Sequence changes in a minibinder against shikimate kinase

The target was shikimate kinase from Alphaproteobacteria.

Target sequence: MDRNIFLIGPGGIGKTSSGRNLAEILGREFIDLDEKFMSGPGHIGQYISEHGYAKYVRENSNLFFEHINQSAEPLVAALSSGFLIAEVEIETVQENRFAVKNGYSVLLLPHADPDECADMIVSRQVQRGLNLREEIERPKFLERLPVYRSLADQVTVIQGTPEESAKAIFVQLRGVERSIADIC

Starting binder sequence: VDYDVGRQAFRLARRLIRAEQQGQQGDGTSQDQQELQRLLRELDPRELRVLREMFEELKRELRQQ

Modelled complex:
């Protein structure tokens, strides 16, 4: 547990709230990369509209490394949904993956079944007024899920309050540490 | 945590892999190889394992192109 913990997965699944609660349990600093972006460069959707997605990917990566390099102690970070899987700026995405692979990555999902995940996540995106079309977003999520899984050290299904979700992550994380200690 | 040493090592190794795939050995790759070896000595075992895993993945992707 001496590594940075990175929460990854699609938007709208509670990475920020679960991550903040997990950081409190661990006594760690918490950062939310999207929140850092909005506090600095500005609103993400507007930034992408004005500057393009490629520039957003580069700027978001720069912000990530600035914050990670500034911390002297391991932290908990909630990462942007596209941070590890963007299909532009491939060299930037490779460097993002390098950094996350050197930490401990936790994929958050609302359900164990991929189709149930797609339904829940796309429905939430539509309800939040993201102006997204289900017939486009559902196949996109299902294509991305295996990529998320391949990048995660741990998968945690979260269905309760942020506090319950953080405890589920923590219990699973401690289970891994106990297994390593038993081998030694 | 300072990821800059690892990032620079990753960038150098990626450049060297691409040069090897393009048959461009000996042009400036000796300097890059020396710098990479210097940086690798600063990395911990986890960072080295991650680098190796990602470079094997990159080599496979380039071979399939």
């Amino acid at each position: 547990m001496d590594r940075n913990i990175f929460l990854i997965g699609p938007g709208g699944i509670g990475k920020t709230s679960s991550g903040r609660n997990l950081a409190e349990i661990l006594g760690r600093e918490f950062i939310d990369l999207d929140e850092k972006f909005m506090s600095g460069p500005g609103h993400i959707g507007q930034y992408i509209s004005e500057h393009g997605y490629a520039k957003y990917v580069r700027e978001n990566s720069n912000l990530f490394f600035e914050h990670i390099n500034q911390s002297a102690e391991p932290l908990v970070a909630a990462l942007s949904s596209g941070f590890l899987i963007a299909e532009v700026e491939i060299e930037t995405v490779q460097e993002n993956r390098f950094a996350v692979k050197n930490g401990y990555s936790v994929l958050l999902l609302p359900h164990a079944d991929p189709d149930e995940c797609a339904d829940m996540i796309v429905s939430r995106q539509v309800q939040r007024g993201l102006n997204l079309r289900e017939e486009i977003e559902r196949p996109k999520f299902l294509e991305r899920l295996p990529v998320y899984r391949s990048l995660a050290d741990q998968v945690t299904v979260i269905q309760g309050t942020p506090e319950e979700s953080a405890k589920a992550i923590f219990v699973q994380l401690r289970g891994v540490e106990r297994s390593i200690a038993d081998i030694c | 945590v300072d990821y800059d040493v690892g990032r620079q090592a990753f960038r150098l190794a990626r450049r060297l892999i691409r040069a090897e795939q393009q048959g461009q050995q000996g042009d400036g790759t000796s300097q890059d190889q020396q710098e990479l070896q210097r940086l690798l000595r600063e990395l911990d075992p986890r960072e080295l394992r991650v680098l190796r895993e990602m470079f094997e993945e990159l080599k496979r992707e380039l071979r399939q192109q």

All structures and binding outcomes described here came from computational prediction, and none was measured.

The replacement R7->Y, in the binder's first helix, was predicted to be severely damaging relative to the starting design, the initial parent sequence. The arginine had rested against target F65 and formed a salt bridge with target E95. With tyrosine, the binder could not be placed reliably. A rigid, neutral ring was probably a poor substitute for a flexible chain with a charged tip.

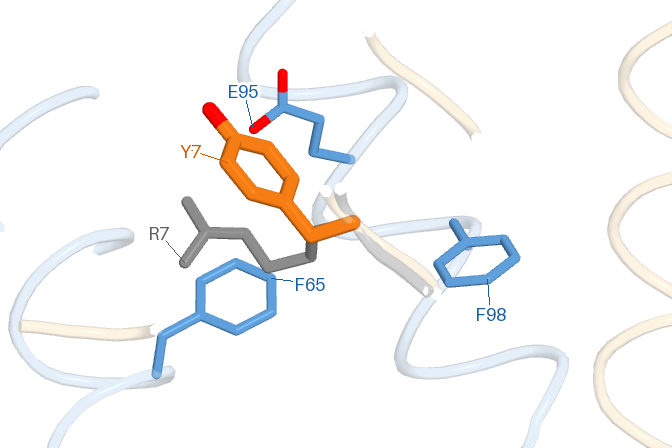
R7->Y overlaid on the parent's pose, with the old side chain in gray, the new one in orange and target F65, E95 and F98 in blue. Throughout, dashed lines are the polar contacts of just the one model drawn; the description keeps to bonds found in a majority of the models.

R7->F was also predicted to be severely damaging, and again no dependable binding mode emerged. Phenylalanine might seem a natural partner for target F65, but it offers nothing to the E95 carboxylate, and its ring may have fitted this site badly.

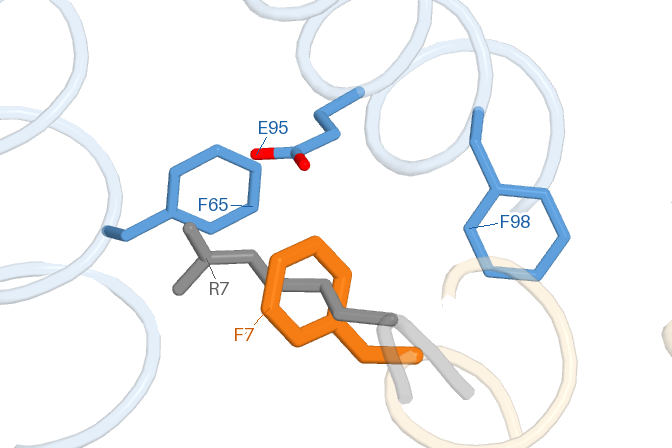
R7->F beside target F65, E95 and F98.

The mutant R7->V + F10->Y + R18->Y was predicted to be damaging. The smaller valine allowed a defined pose, touching target F65 and F98, but lost the salt bridge to E95. Binder Y10 added a hydrogen bond to target Q94, while Y18 exchanged a salt bridge with target E91 for a hydrogen bond. Binder Y3 also lost its contacts with target N4 and F65. Removing positive charge opposite the glutamates was a plausible cause, though no replacement was isolated.

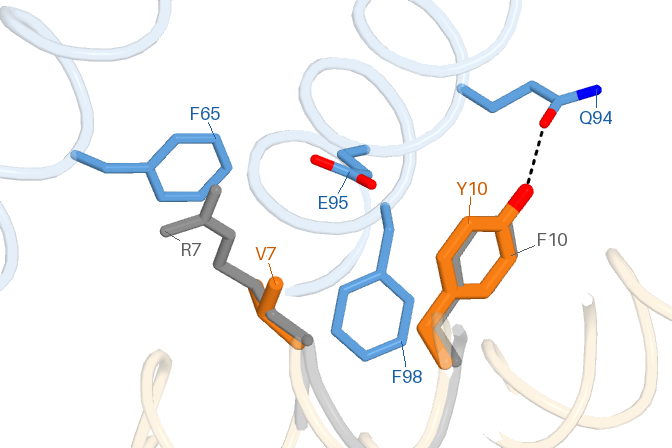
R7->V and F10->Y with target F65, Q94, E95 and F98.

G6->S + L51->F was predicted to be damaging. Serine leaned on target F98, which glycine had only grazed, and F51, in the binder's third helix, met the same ring as leucine had. These contacts did not explain the decline.

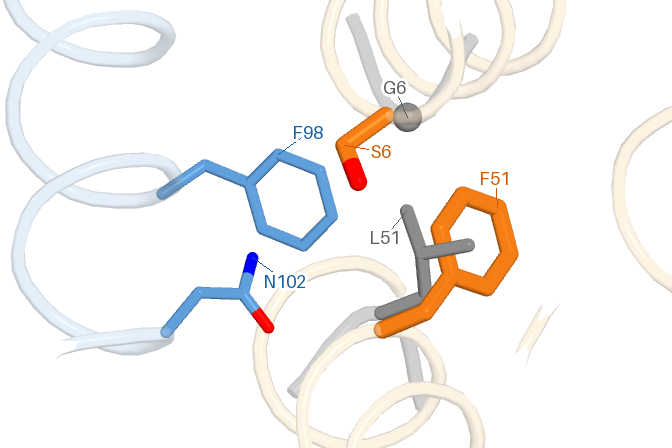
L51->F and G6->S near target F98 and N102.

For Y3->R + G6->Q + R46->K, the predicted effect was damaging. Arginine at binder position 3 still reached target N4 and I68, but gave up the tyrosine's packing on F65 and A99 and its backbone hydrogen bond to N69. Binder Q6 gained contacts with target F98 and N102, K46 stayed near the like charge of target R3, and binder R7 lost its salt bridge. New contacts, including a salt bridge from binder D44 to target R3, apparently did not make up for the losses.

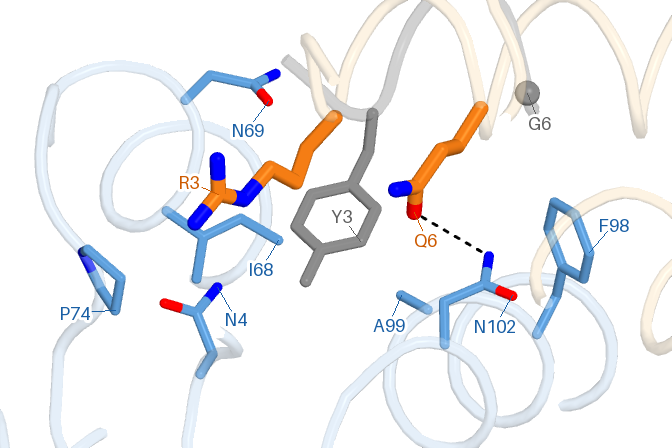
Y3->R and G6->Q among target residues including N4, I68, N69, F98, A99 and N102.

D2->N + Q21->A was predicted to be advantageous and became the parent sequence. In the binder's opening loop, asparagine settled against target N69, which aspartate had scarcely reached. Position 21 had no lasting target contact with either side chain, although alanine generally favors a helix. Either replacement could have been responsible.

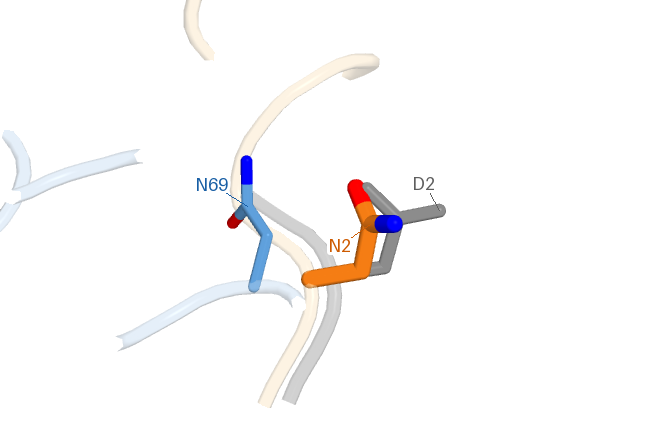
D2->N next to target N69.

The pair R11->L + R14->L was predicted to be damaging. In the binder's first helix, R11 had formed a salt bridge with target E95, while R14 bridged to both E91 and E95 and hydrogen-bonded to Q94 and the E91 backbone. The leucines kept only packing contacts, suggesting that this acidic patch needed charged partners as well as shape.

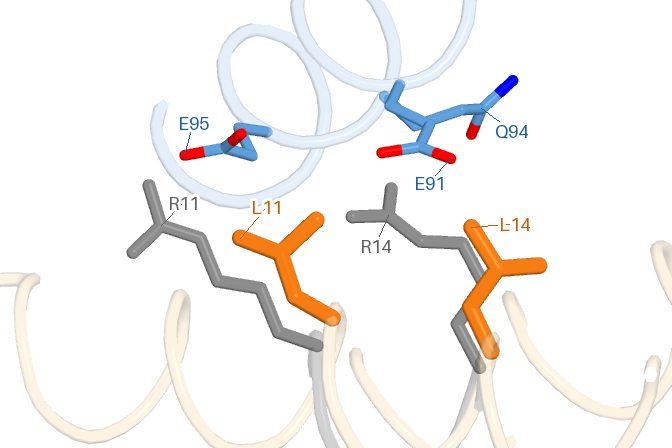
R14->L and R11->L facing target E91, Q94 and E95.

A damaging effect was predicted for R18->W + R46->K. Tryptophan made no persistent contact where arginine had paired with target E91. Lysine still touched target N102, but lacked the hydrogen bonds that R46 made in this parent to the target backbone from K101 to G103. Polar anchoring thus thinned in both contacting helices, which may account for the result.

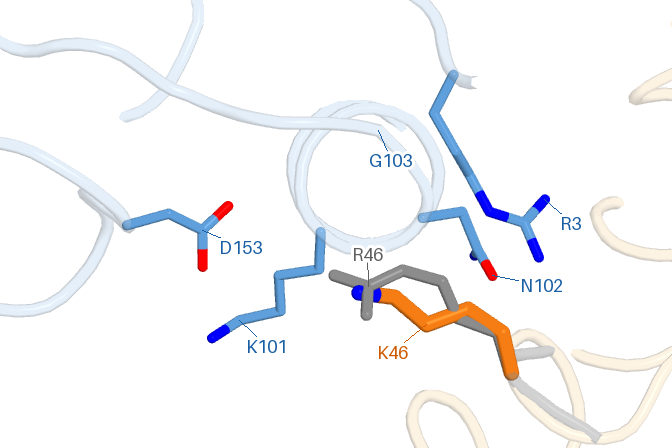
R46->K with target R3, K101, N102, G103 and D153.

F10->M + M54->F was predicted to be tolerated, with no clear change, and was not retained. Methionine preserved the packing on target Q94 and E95 and added F98. Binder F54 moved to target Q94, leaving R97, F98 and K101, and the binder's N-terminus lost contacts with target N69 and S71. Gains and losses may have cancelled.

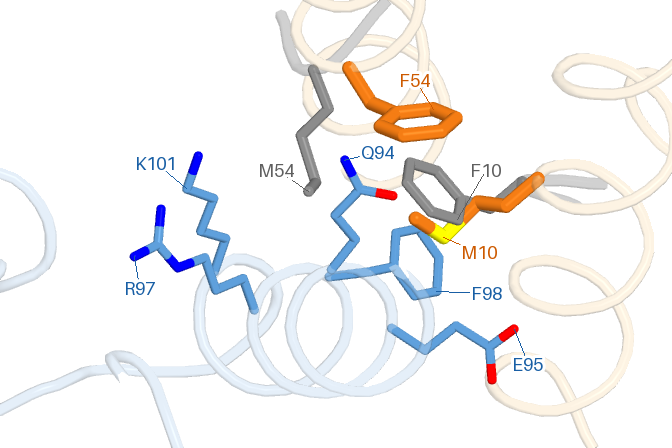
F10->M and M54->F against target Q94, E95, R97, F98 and K101.

The combination D4->L + R18->K + R46->Q was predicted to be advantageous and was carried forward as the parent sequence. Leucine packed against target N69 in place of aspartate's hydrogen bond, and lysine preserved the salt bridge to target E91. Glutamine only brushed the target, surrendering the backbone hydrogen bonds but removing a positive charge beside target R3. Binder R7 also gained a hydrogen bond to target N62. Relief of charge repulsion may have helped, but the replacements could not be credited separately.

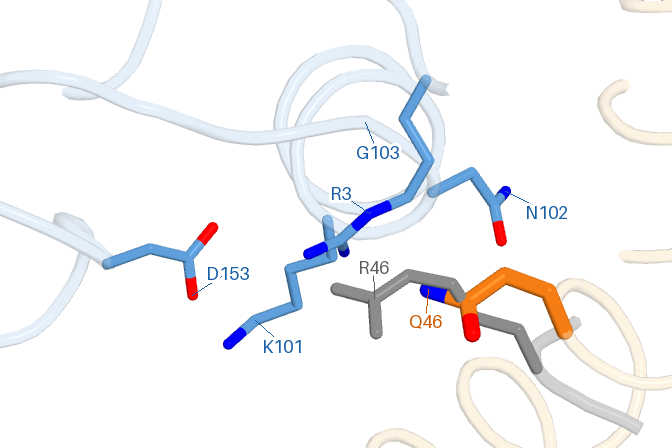
R46->Q near target R3, K101, N102, G103 and D153.

R7->E was predicted to be severely damaging, leaving no trustworthy model of the complex. In this parent, the arginine hydrogen-bonded to target N62 and lay against F65 and E95, so glutamate would have brought a negative charge close to another. Together with the aromatic and valine mutants, this suggested that the site favored a long, flexible, positive side chain, even without a formal salt bridge.

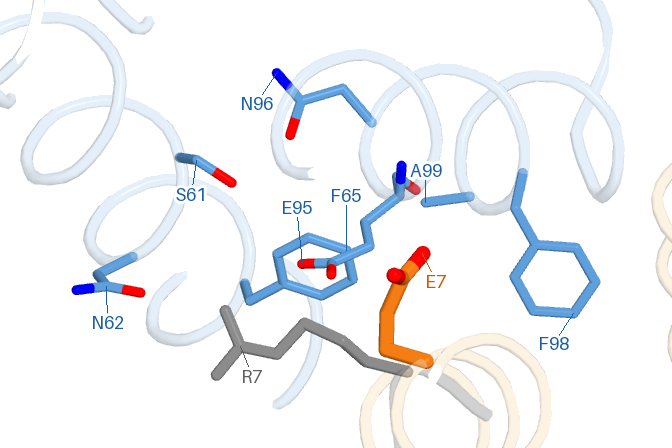
R7->E overlaid on the parent's pose, with target residues including N62, F65, E95 and F98.

With R11->N + R14->H, the change was predicted to be damaging. Asparagine offered target E95 a hydrogen bond instead of a salt bridge, and histidine merely rested on E91, without the arginine's polar network. As with the leucines, the shorter, largely neutral side chains seemed unable to satisfy the glutamates.

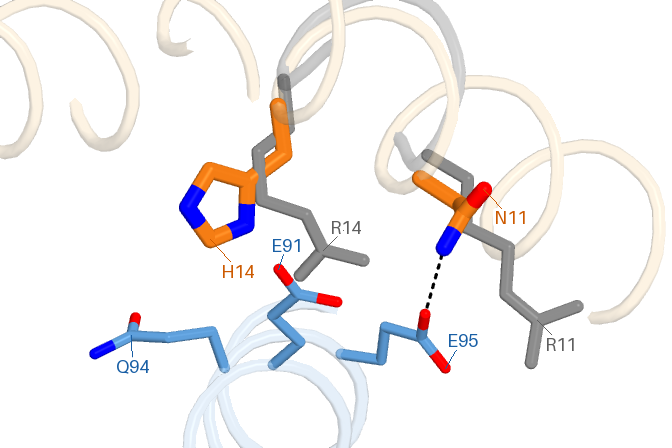
R14->H and R11->N opposite target E91, Q94 and E95.

The single replacement F55->S was predicted to be advantageous and gave the next parent sequence. Neither side chain at this third-helix position made sustained contact with the target. Binder Q46, however, now hydrogen-bonded to the backbone of target K101 and packed against N102. The benefit was presumably indirect, perhaps through a shift in how the helix sat.

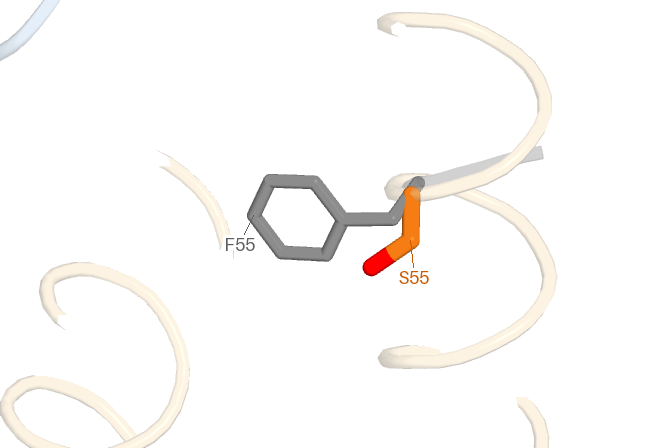
F55->S, with no target residue close enough to be drawn.

E53->D was predicted to be tolerated, leaving the outcome essentially unchanged, and was not kept. Neither acidic side chain engaged the target consistently, so shortening it probably mattered little, although binder Q46 lost its packing on target N102.

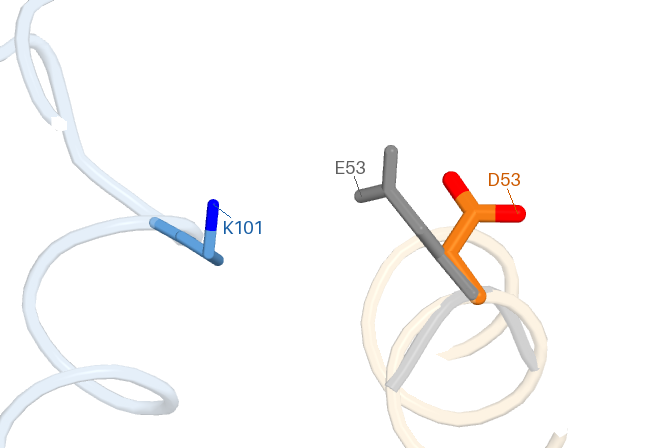
E53->D near target K101.

E47->L was likewise predicted to be tolerated but brought no clear gain, so the parent sequence stood. Leucine kept the contact with target N102 and added hydrophobic packing on F98. Binder Y3 and L4 gained hydrogen bonds, while Q46 lost its bond to the target K101 backbone. Extra contacts did not translate into a better prediction.

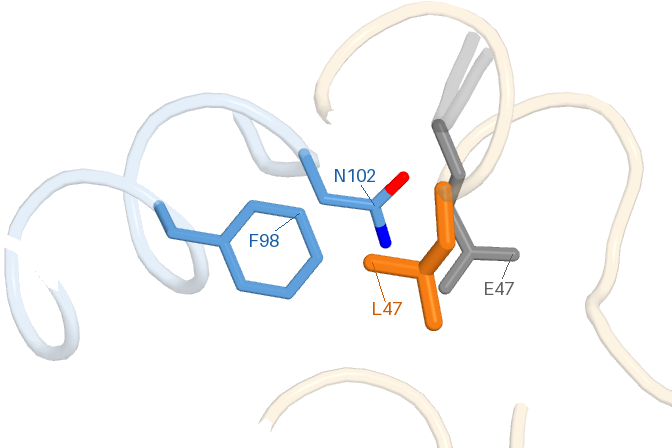
E47->L beside target F98 and N102.

The mutant F10->L + R14->H was predicted to be damaging. Leucine reproduced the phenylalanine's packing on target Q94, E95 and F98, whereas histidine held none of the arginine's contacts with E91, Q94 and E95. Binder R7 regained its salt bridge without rescuing the design. The loss of R14 was the likelier cause, although it was never replaced alone.

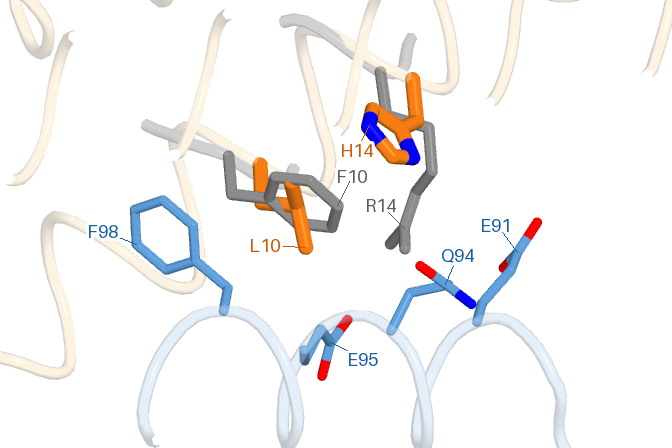
F10->L and R14->H with target E91, Q94, E95 and F98.

The best design overall carried D2->N + D4->L + R18->K + Q21->A + R46->Q + F55->S. It was predicted to be strongly advantageous relative to the start, and its interface was modelled with confidence.

Final binder sequence: VNYLVGRQAFRLARRLIKAEAQGQQGDGTSQDQQELQRLLRELDPQELRVLREMSEELKRELRQQ

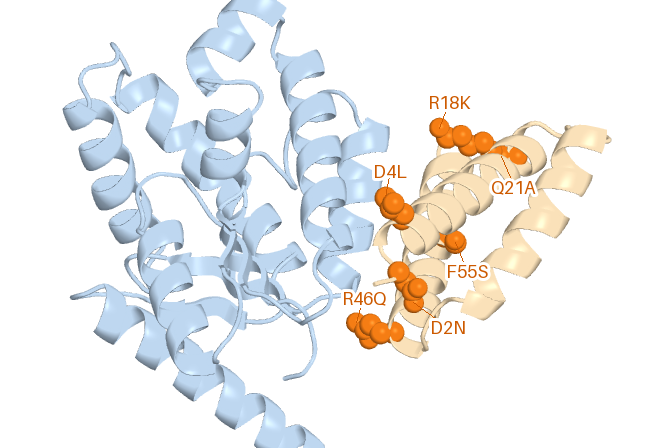
The whole final complex, with the target in pale blue, the binder in pale orange and the side chains that differ from the start as orange spheres.

For this target, the predictions favored long, positive side chains along the binder's first helix: R7 against target F65 and E95, R11 and R14 across the acidic patch of E91 and E95, and lysine or arginine at position 18 reaching E91. Hydrophobic packing completed the interface, with binder Y3 on target F65, I68 and A99, L4 on N69, and F10, V50, L51 and M54 around F98. Position 10 appeared to accept methionine too, and a neutral, polar side chain at position 46 seemed to suit the surface near target R3 and K101. The predictions argued most strongly against aromatic or acidic residues at position 7. They also disfavored mutants that removed the charges at positions 11, 14 or 18, and gave little reason to add packing on target F98 for its own sake.